A nanobody on a bacterial PadR family regulator, one change after another

The target is a PadR family transcriptional regulator from bacteria, a member of a family of DNA-binding proteins that control genes. The binder is a nanobody, a single antibody domain that makes contact mostly through three loops, CDR1, CDR2 and CDR3. Every structure and every outcome described here comes from computation, not from an experiment.

Target sequence: MPGAKPAAAARTDALLRGTLDLLILRSLRGVERHGYGIAEWIEAATGDELRILEGTIYPALHRMEKRGWIRSQWGPSENNRRAKFYALTEEGERRQEDELDRWRRYAAAMERALAVAVEVAPRSGATVPAT

Starting nanobody: QVQLVESGGGLVQAGGSLRLSCAASGSISSIYSRGWYRQAPGKQRELVAAIRSRGFINYADSVKGRFTLSRDNAKNTVYLQMNSLKPEDTAVYYCNVWGLGDYWGQGTQVTVSS

The two are predicted to dock like this:
């Protein structure tokens, strides 16, 4: 399972950031959300496999706003508290399409590599799948 | 591009009413919020009322119960009915359409005399 990554292992922040960026853009397709709403959407959409902390999501939102992919507007939330609401820009919509295409190509390449049969000496009593 | 046409501002006595209108024309492909902001001299622009993407309407606390935001989707128009006006409501009122772009009207002056 993931999550057992050693403390010394370097993470490729660009890859992880690209994945988070895509999910944020996806959460905002056709709708506005405040930051908590974006995090909730991502957790629900990924079956709770990704828990997004405030220390992670707000820096991403800030960076993406500076790049012009999303924009924000202050307003009261349904709980009568001030919240920043985020929405896609036109550039953000185009960016979502590009990032989704890149992810699909990446995921397909990974699936092909992982589907390659690996020769393993049979163990006693084990069934070796036909190839 | 979106063009916003505002109307309905003016001078009114305290306790009076005004109705602001904002008609949007042009190509609007995605709208997440529509509403009104205001700016009094020397103050920052503040939200007055907005219809959000899920259809609920946000009001500033200072106008709740006195102002009513409504829309006519067929005419692509939002209205702000302002009742029981007070001198502190004096400001330039700006229509805002927020979606894939962020569009603002030129502003209309509302002046409430005591």
């Amino acid at each position: 399972m993931p999550g057992a990554k050693p403390a010394a292992a370097a993470r490729t922040d660009a890859l992880l950031r690209g994945t988070l960026d895509l999910l944020i853009l996806r959460s905002l397709r056709g709708v506005e959300r405040h930051g908590y709403g974006i995090a909730e959407w991502i957790e629900a959409a990924t079956g709770d496999e990704l828990r997004i902390l405030e220390g992670t999501i707000y820096p991403a939102l800030h960076r993406m706003e500076k790049r012009g992919w999303i924009r924000s507007q202050w307003g009261p939330s349904e709980n009568n508290r001030r919240a920043k609401f985020y929405a896609l820009t036109e550039e953000g919509e185009r960016r979502q399409e590009d990032e989704l295409d890149r992810w699909r190509r990446y995921a397909a390449a990974m699936e092909r590599a992982l589907a390659v049969a690996v020769e393993v000496a049979p163990r006693s009593g084990a069934t070796v799948p036909a190839t | 591009q979106v063009q916003l046409v505002e109307s309905g501002g003016g001078l009114v006595q305290a306790g009076g009413s005004l109705r602001l209108s904002c008609a949007a024309s042009g190509s609007i492909s995605s709208i997440y919020s529509r509403g009104w902001y205001r700016q009094a001299p020397g103050k920052q622009r503040e939200l007055v009322a907005a219809i959000r993407s899920r259809g609920f309407i946000n009001y500033a606390d200072s106008v709740k119960g006195r102002f009513t935001l409504s829309r006519d989707n067929a005419k692509n128009t939002v209205y702000l009915q302002m009742n029981s006006l007070k001198p502190e409501d004096t400001a330039v009122y700006y229509c805002n359409v927020w979606g894939l772009g962020d569009y603002w009207g030129q502003g209309t002056q509302v002046t409430v005399s005591s």

Residues are numbered sequentially along each chain, not by an antibody scheme. How does the starting design sit? It lies against the target's strands, R71 to S77 and F85 to L88, and reaches the loop at G30 to E32 and the helix carrying E90 and E93. From CDR1, the binder's Y32 rests on target G30, V31, E32 and A87. From CDR2, R52 forms a salt bridge with E32 and a hydrogen bond to Q73, F56 lies on E78, and N58 meets P76. From CDR3, W98 covers a broad patch from R71 to Q73 and F85 to A87, N96 hydrogen-bonds to Q73, L100 touches T89, E90 and E93, and D102 sits against R71. This is the first incumbent, and each design below changes the incumbent of its moment.

1. What does the asparagine at 96, in CDR3, contribute? Take it away with N96G. The design ranks far lower, and the incumbent stays. In the incumbent, N96 makes a hydrogen bond to the target's Q73. Glycine has no side chain with which to make it, and the model no longer places the binder with confidence. The likely reason is that lost polar partner for Q73.

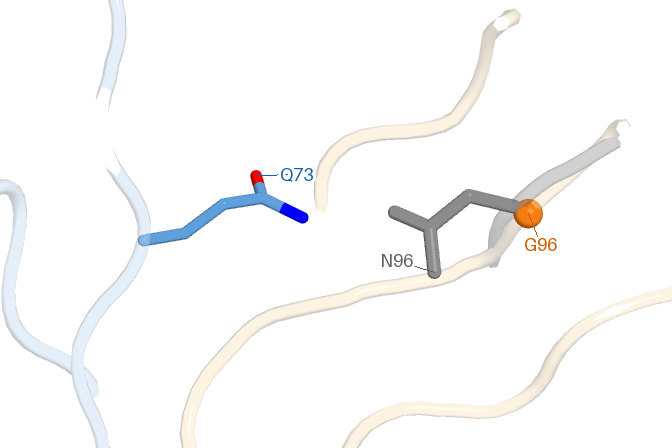
The change N96G beside target residue Q73, with the old side chain in gray, the new residue in orange and the target in blue. In every panel, a dashed line is a polar contact in that particular model; the description keeps to bonds found in a majority of the models.

2. Could CDR1 offer a positive charge while CDR3 gains a polar side chain, as in Y32K/G101N? This is a large predicted loss, so neither change is kept. Y32 lies over target G30, V31, E32 and A87, while G101 only grazes R71. The altered binder gets no reliable placement, so there are no new contacts to compare. Lysine does bring a charge that could suit E32, but it lacks tyrosine's aromatic ring, which may matter more. With two changes made together, the blame cannot be assigned.

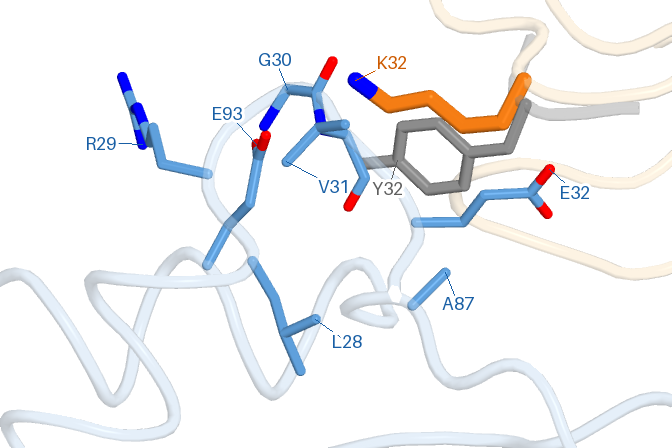
The changes Y32K/G101N, shown around position 32 with target residues G30, V31, E32 and A87.

3. Is a smaller ring enough at 32, if CDR2 also gains an arginine? The design is Y32H/S53R, and it is predicted to be strongly damaging. The incumbent is unchanged. Besides the tyrosine's contacts, the incumbent has a hydrogen bond from the backbone of S53 to the target's E32. Neither feature can be traced in the new design, whose pose is uncertain. Histidine is smaller and more polar than tyrosine, so it may cover the surface less well, but the bulky arginine at 53 could equally be at fault.

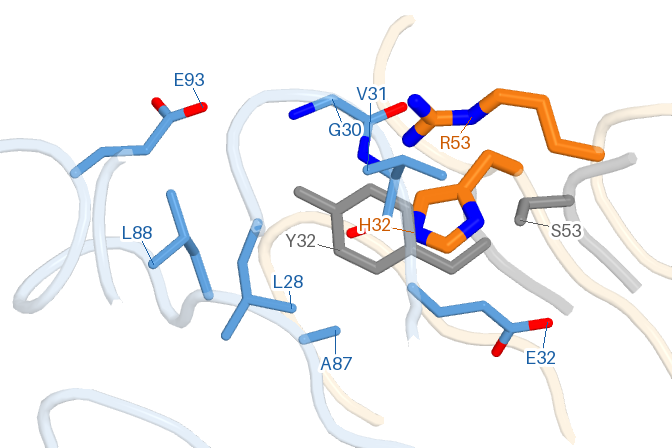
The changes Y32H/S53R near target residues G30, V31, E32 and A87.

4. G101, in CDR3, has almost no contact with the target. Is there room for a large aromatic there, G101F? The design ranks far lower and is dropped. The glycine comes only lightly against R71, so little contact was at stake. What changes is size: phenylalanine puts a bulky ring where there was no side chain, and the model loses its confident placement. Crowding is a reasonable inference, though no contact proves it.

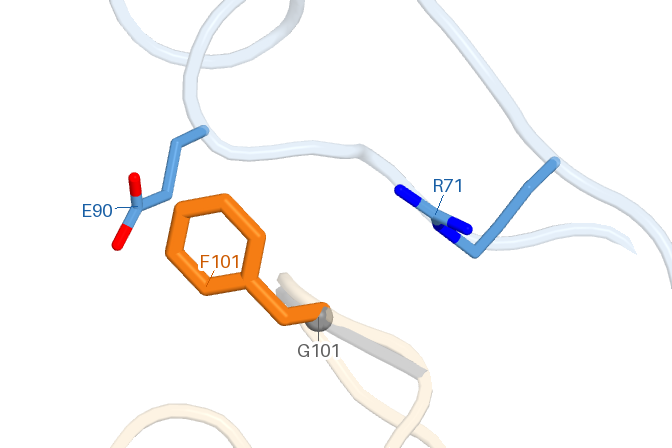
The change G101F near target residues R71 and E90.

5. What if the tyrosine at 32 is simply cut back, with nothing else altered, as Y32A? The predicted loss is again large, and the incumbent holds. This design isolates the position. Tyrosine covers G30, V31, E32 and A87; alanine is too small to cover the same area, and no dependable pose is found. The inference is that the large aromatic side chain itself is worth a good deal here.

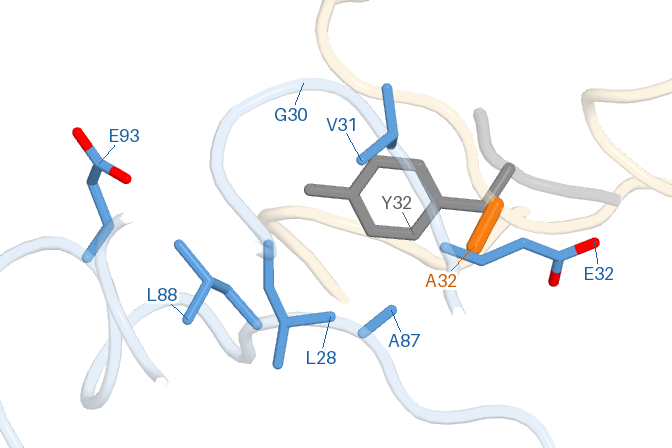
The change Y32A with target residues G30, V31, E32 and A87.

6. Does CDR2 need both of its arginines, or will R52H/R54S do? The design ranks far lower, and both arginines remain. They begin in very different situations. R52 has a salt bridge with the target's E32, a hydrogen bond to Q73 and contact with F85, whereas R54 sits near the target's R33, positive beside positive. Easing that repulsion would be expected to help, if anything, so the weaker charge of histidine at 52 is the likelier culprit. The two were changed together, however, and the modelled pose is too unsure to settle it.

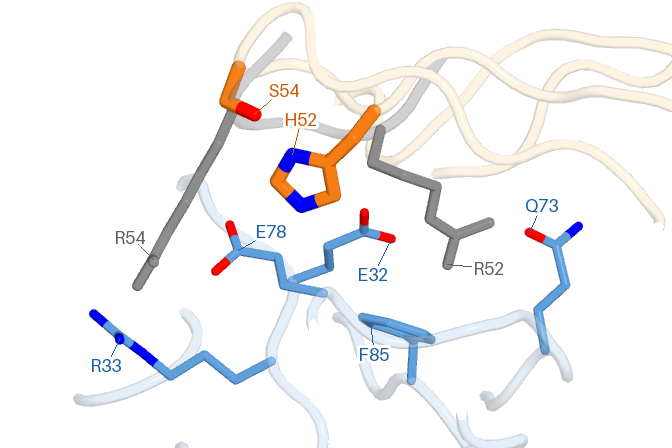
The changes R52H/R54S near target residues E32, R33, Q73 and F85.

7. Can the arginine be moved from CDR2 to CDR1, with an acid left in its place, Y32R/R52D? No: this is predicted to be heavily damaging, and the incumbent stays. Arginine at 32 gives up the aromatic ring, and aspartate at 52 would set a negative charge near the target's negative E32, where a salt bridge used to be. Either could explain the failure. Since Y32A fails alone, the result says little about 52 in particular.

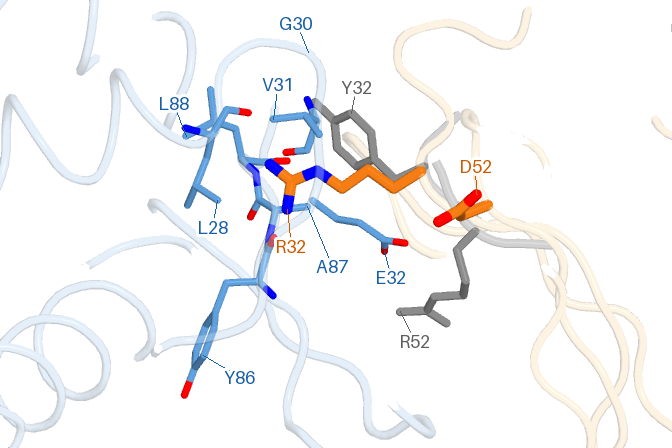
The changes Y32R/R52D near target residues G30, V31, E32 and A87.

8. How about new aromatics at two places, phenylalanine in CDR2 and tyrosine for tryptophan in CDR3, N58F/W98Y? The design ranks far lower and goes no further. N58 hydrogen-bonds to the backbone of P76 and rests against it. W98 has the widest reach of all, touching E32, R71, S72, Q73, F85, Y86 and A87. Tyrosine is smaller and would probably cover less of that patch, while phenylalanine cannot make the hydrogen bond of N58. The model offers no trustworthy pose, and the two effects stay entangled.

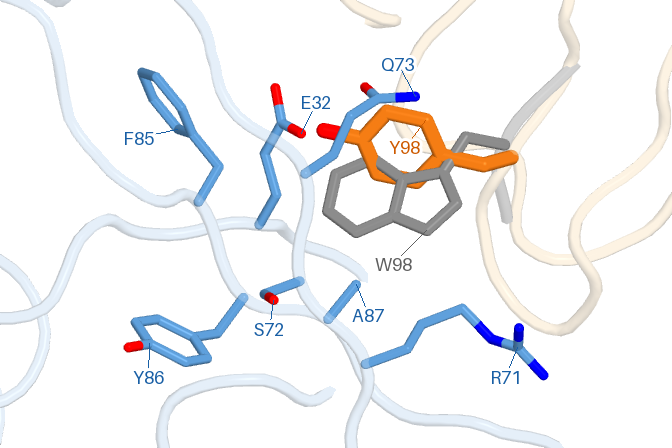
The W98Y part of N58F/W98Y, with target residues R71, S72, Q73, F85, Y86 and A87.

9. Might a small polar residue in CDR1 work with a greasy one in CDR2, Y32N/R52L? The outcome is another large predicted loss, and the incumbent is kept. Asparagine lacks the size and the ring of Y32, and leucine has no charge to pair with E32 and no polar group for Q73. Both losses are plausible causes, but they come together, and the binder's placement is once more in doubt.

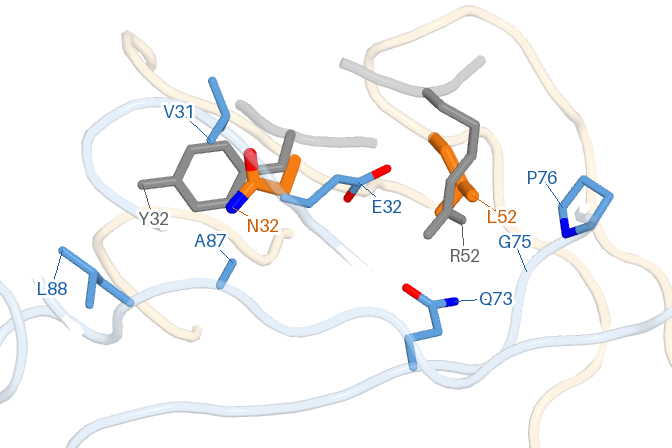
The changes Y32N/R52L near target residues V31, E32, Q73 and A87.

10. L100, in CDR3, lies against T89, E90 and E93. What if it becomes a lysine, L100K? The design ranks higher and becomes the new incumbent. K100 still touches T89 and E90, now forms salt bridges with E90 and E93, and its backbone hydrogen-bonds to R71. Elsewhere, Y32 gains a hydrogen bond to the backbone of V31, while Y37 loses its bond to Q73. The simplest inference is charge: a positive side chain suits two acids better than a greasy one does.

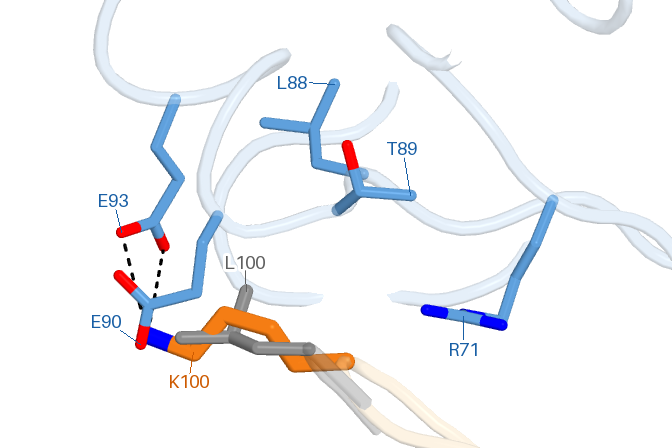
The change L100K with target residues R71, T89, E90 and E93.

11. With K100 in place, what of A50, a CDR2 residue with no steady contact? Enlarge it: A50I. This is predicted to be advantageous, and the design becomes the incumbent. Isoleucine itself makes only slight contact with Q73 and P76. Around it, F56 now reaches F85, R52 lies against E32 again, and N58 bonds to the backbone of S77, though Y32 loses its bond to V31. Extra greasy bulk near P76 may help, but the direct contacts are too slight to explain the gain fully.

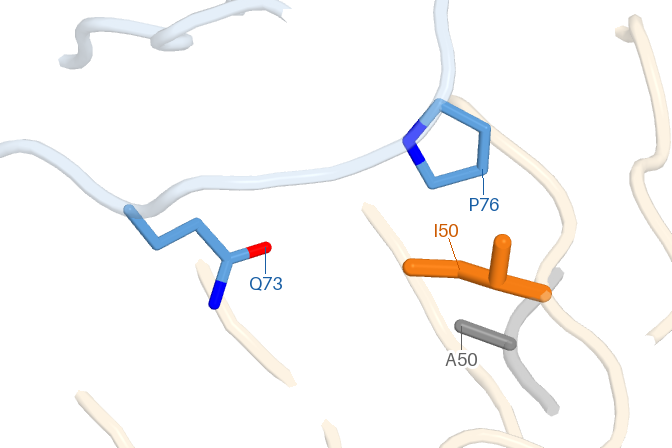
The change A50I beside target residues Q73 and P76.

12. S33, in CDR1, just brushes E32 and Q73. Would a tyrosine make more of the spot, S33Y? The design ranks far lower, and the incumbent remains. Serine is small, and the much larger tyrosine probably does not fit without disturbing its neighbours. The model finds no pose it can rely on, so this rests on size alone.

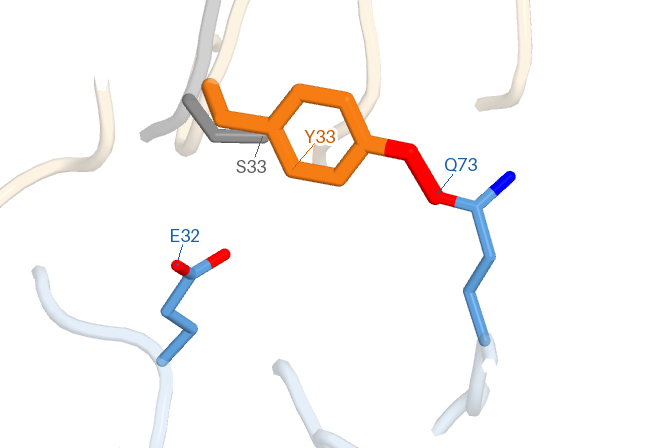
The change S33Y with target residues E32 and Q73.

13. CDR2 has F56 on S77, E78 and F85, and N58 on P76 with hydrogen bonds to N80 and the backbone of S77. What if both are trimmed, F56N/N58G? The design ranks higher, and both changes are carried forward. That is surprising, because N56 and G58 keep only faint contacts. Other residues gain: S33 hydrogen-bonds to Q73, I50 settles on P76, and Y32 regains its bond to the backbone of V31. But L47 leaves P76, and S53 loses its backbone bond to E32. Smaller side chains may let the loop sit better, yet the contacts do not prove it, and neither change can claim the credit.

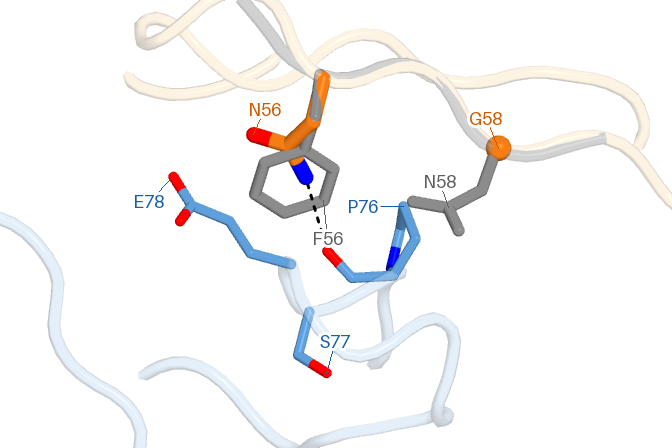
The changes F56N/N58G near target residues P76, S77 and E78.

14. D102, late in CDR3, rests against R71. Does its charge matter, or would a greasy side chain of similar size serve, D102L? The predicted loss is large, and the aspartate stays. Leucine has no negative charge to offer the target's positive R71, which is the likeliest reason, and the pose is no longer dependable.

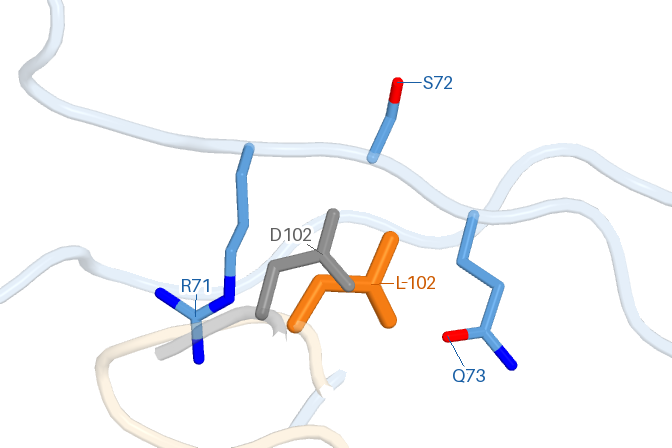
The change D102L with target residues R71, S72 and Q73.

15. G99 uses its backbone to hydrogen-bond to R71. Can it carry a small side chain, G99S? The design ranks far lower, and the incumbent stands. Serine still has a backbone, so the bond is not ruled out in principle. Perhaps the loop needs glycine's flexibility or its lack of a side chain, but the contacts do not decide the matter.

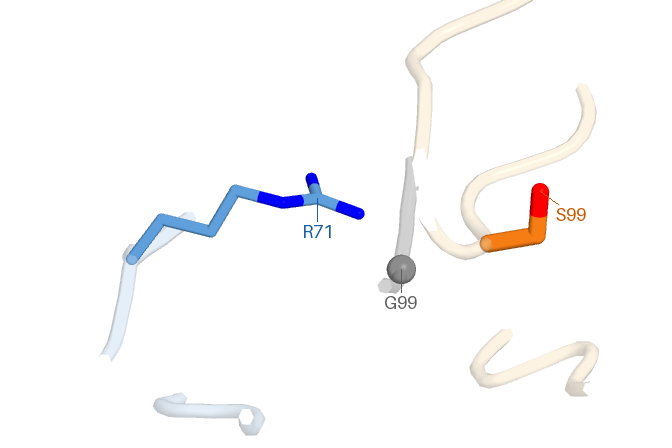
The change G99S beside target residue R71.

The overall best is therefore the incumbent carrying L100K, A50I, F56N and N58G. It ranks far higher than the starting design, and its modelled interface is held with moderate confidence.

Final nanobody: QVQLVESGGGLVQAGGSLRLSCAASGSISSIYSRGWYRQAPGKQRELVAIIRSRGNIGYADSVKGRFTLSRDNAKNTVYLQMNSLKPEDTAVYYCNVWGKGDYWGQGTQVTVSS

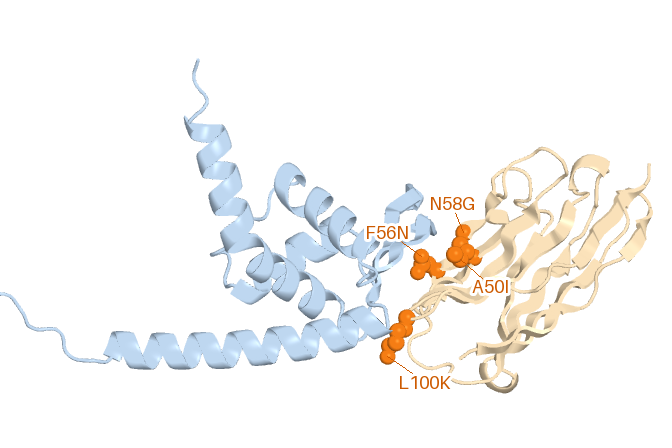
The whole final complex, with the target in pale blue, the binder in pale orange and the side chains that differ from the start as orange spheres.

What does this target want from a binder? The predictions favor matching its charges. Near the acids E90 and E93, a lysine at binder position 100 is preferred to leucine. Beside R71, an acid at 102 is preferred to a greasy residue. R52 pairs with E32 and Q73 throughout, and every design that replaces it fails, but always with another change alongside, so its importance is likely rather than shown.

The predictions also favor a large aromatic at 32, over G30, V31, E32 and A87. Alanine fails there alone, and lysine, histidine, arginine and asparagine fail in company. W98 covers the central strands and is best kept, although its one replacement was tested together with N58F. N96 should stay to meet Q73.

Size needs care. Isoleucine at 50 is favored near P76, and small residues at 56 and 58 are favored as a pair. Avoid bulk at 33 and 101, and keep the glycine at 99, where even serine is predicted to be damaging. A position with little contact is not automatically free space: filling it helps at 50 and hurts at 33 and 101.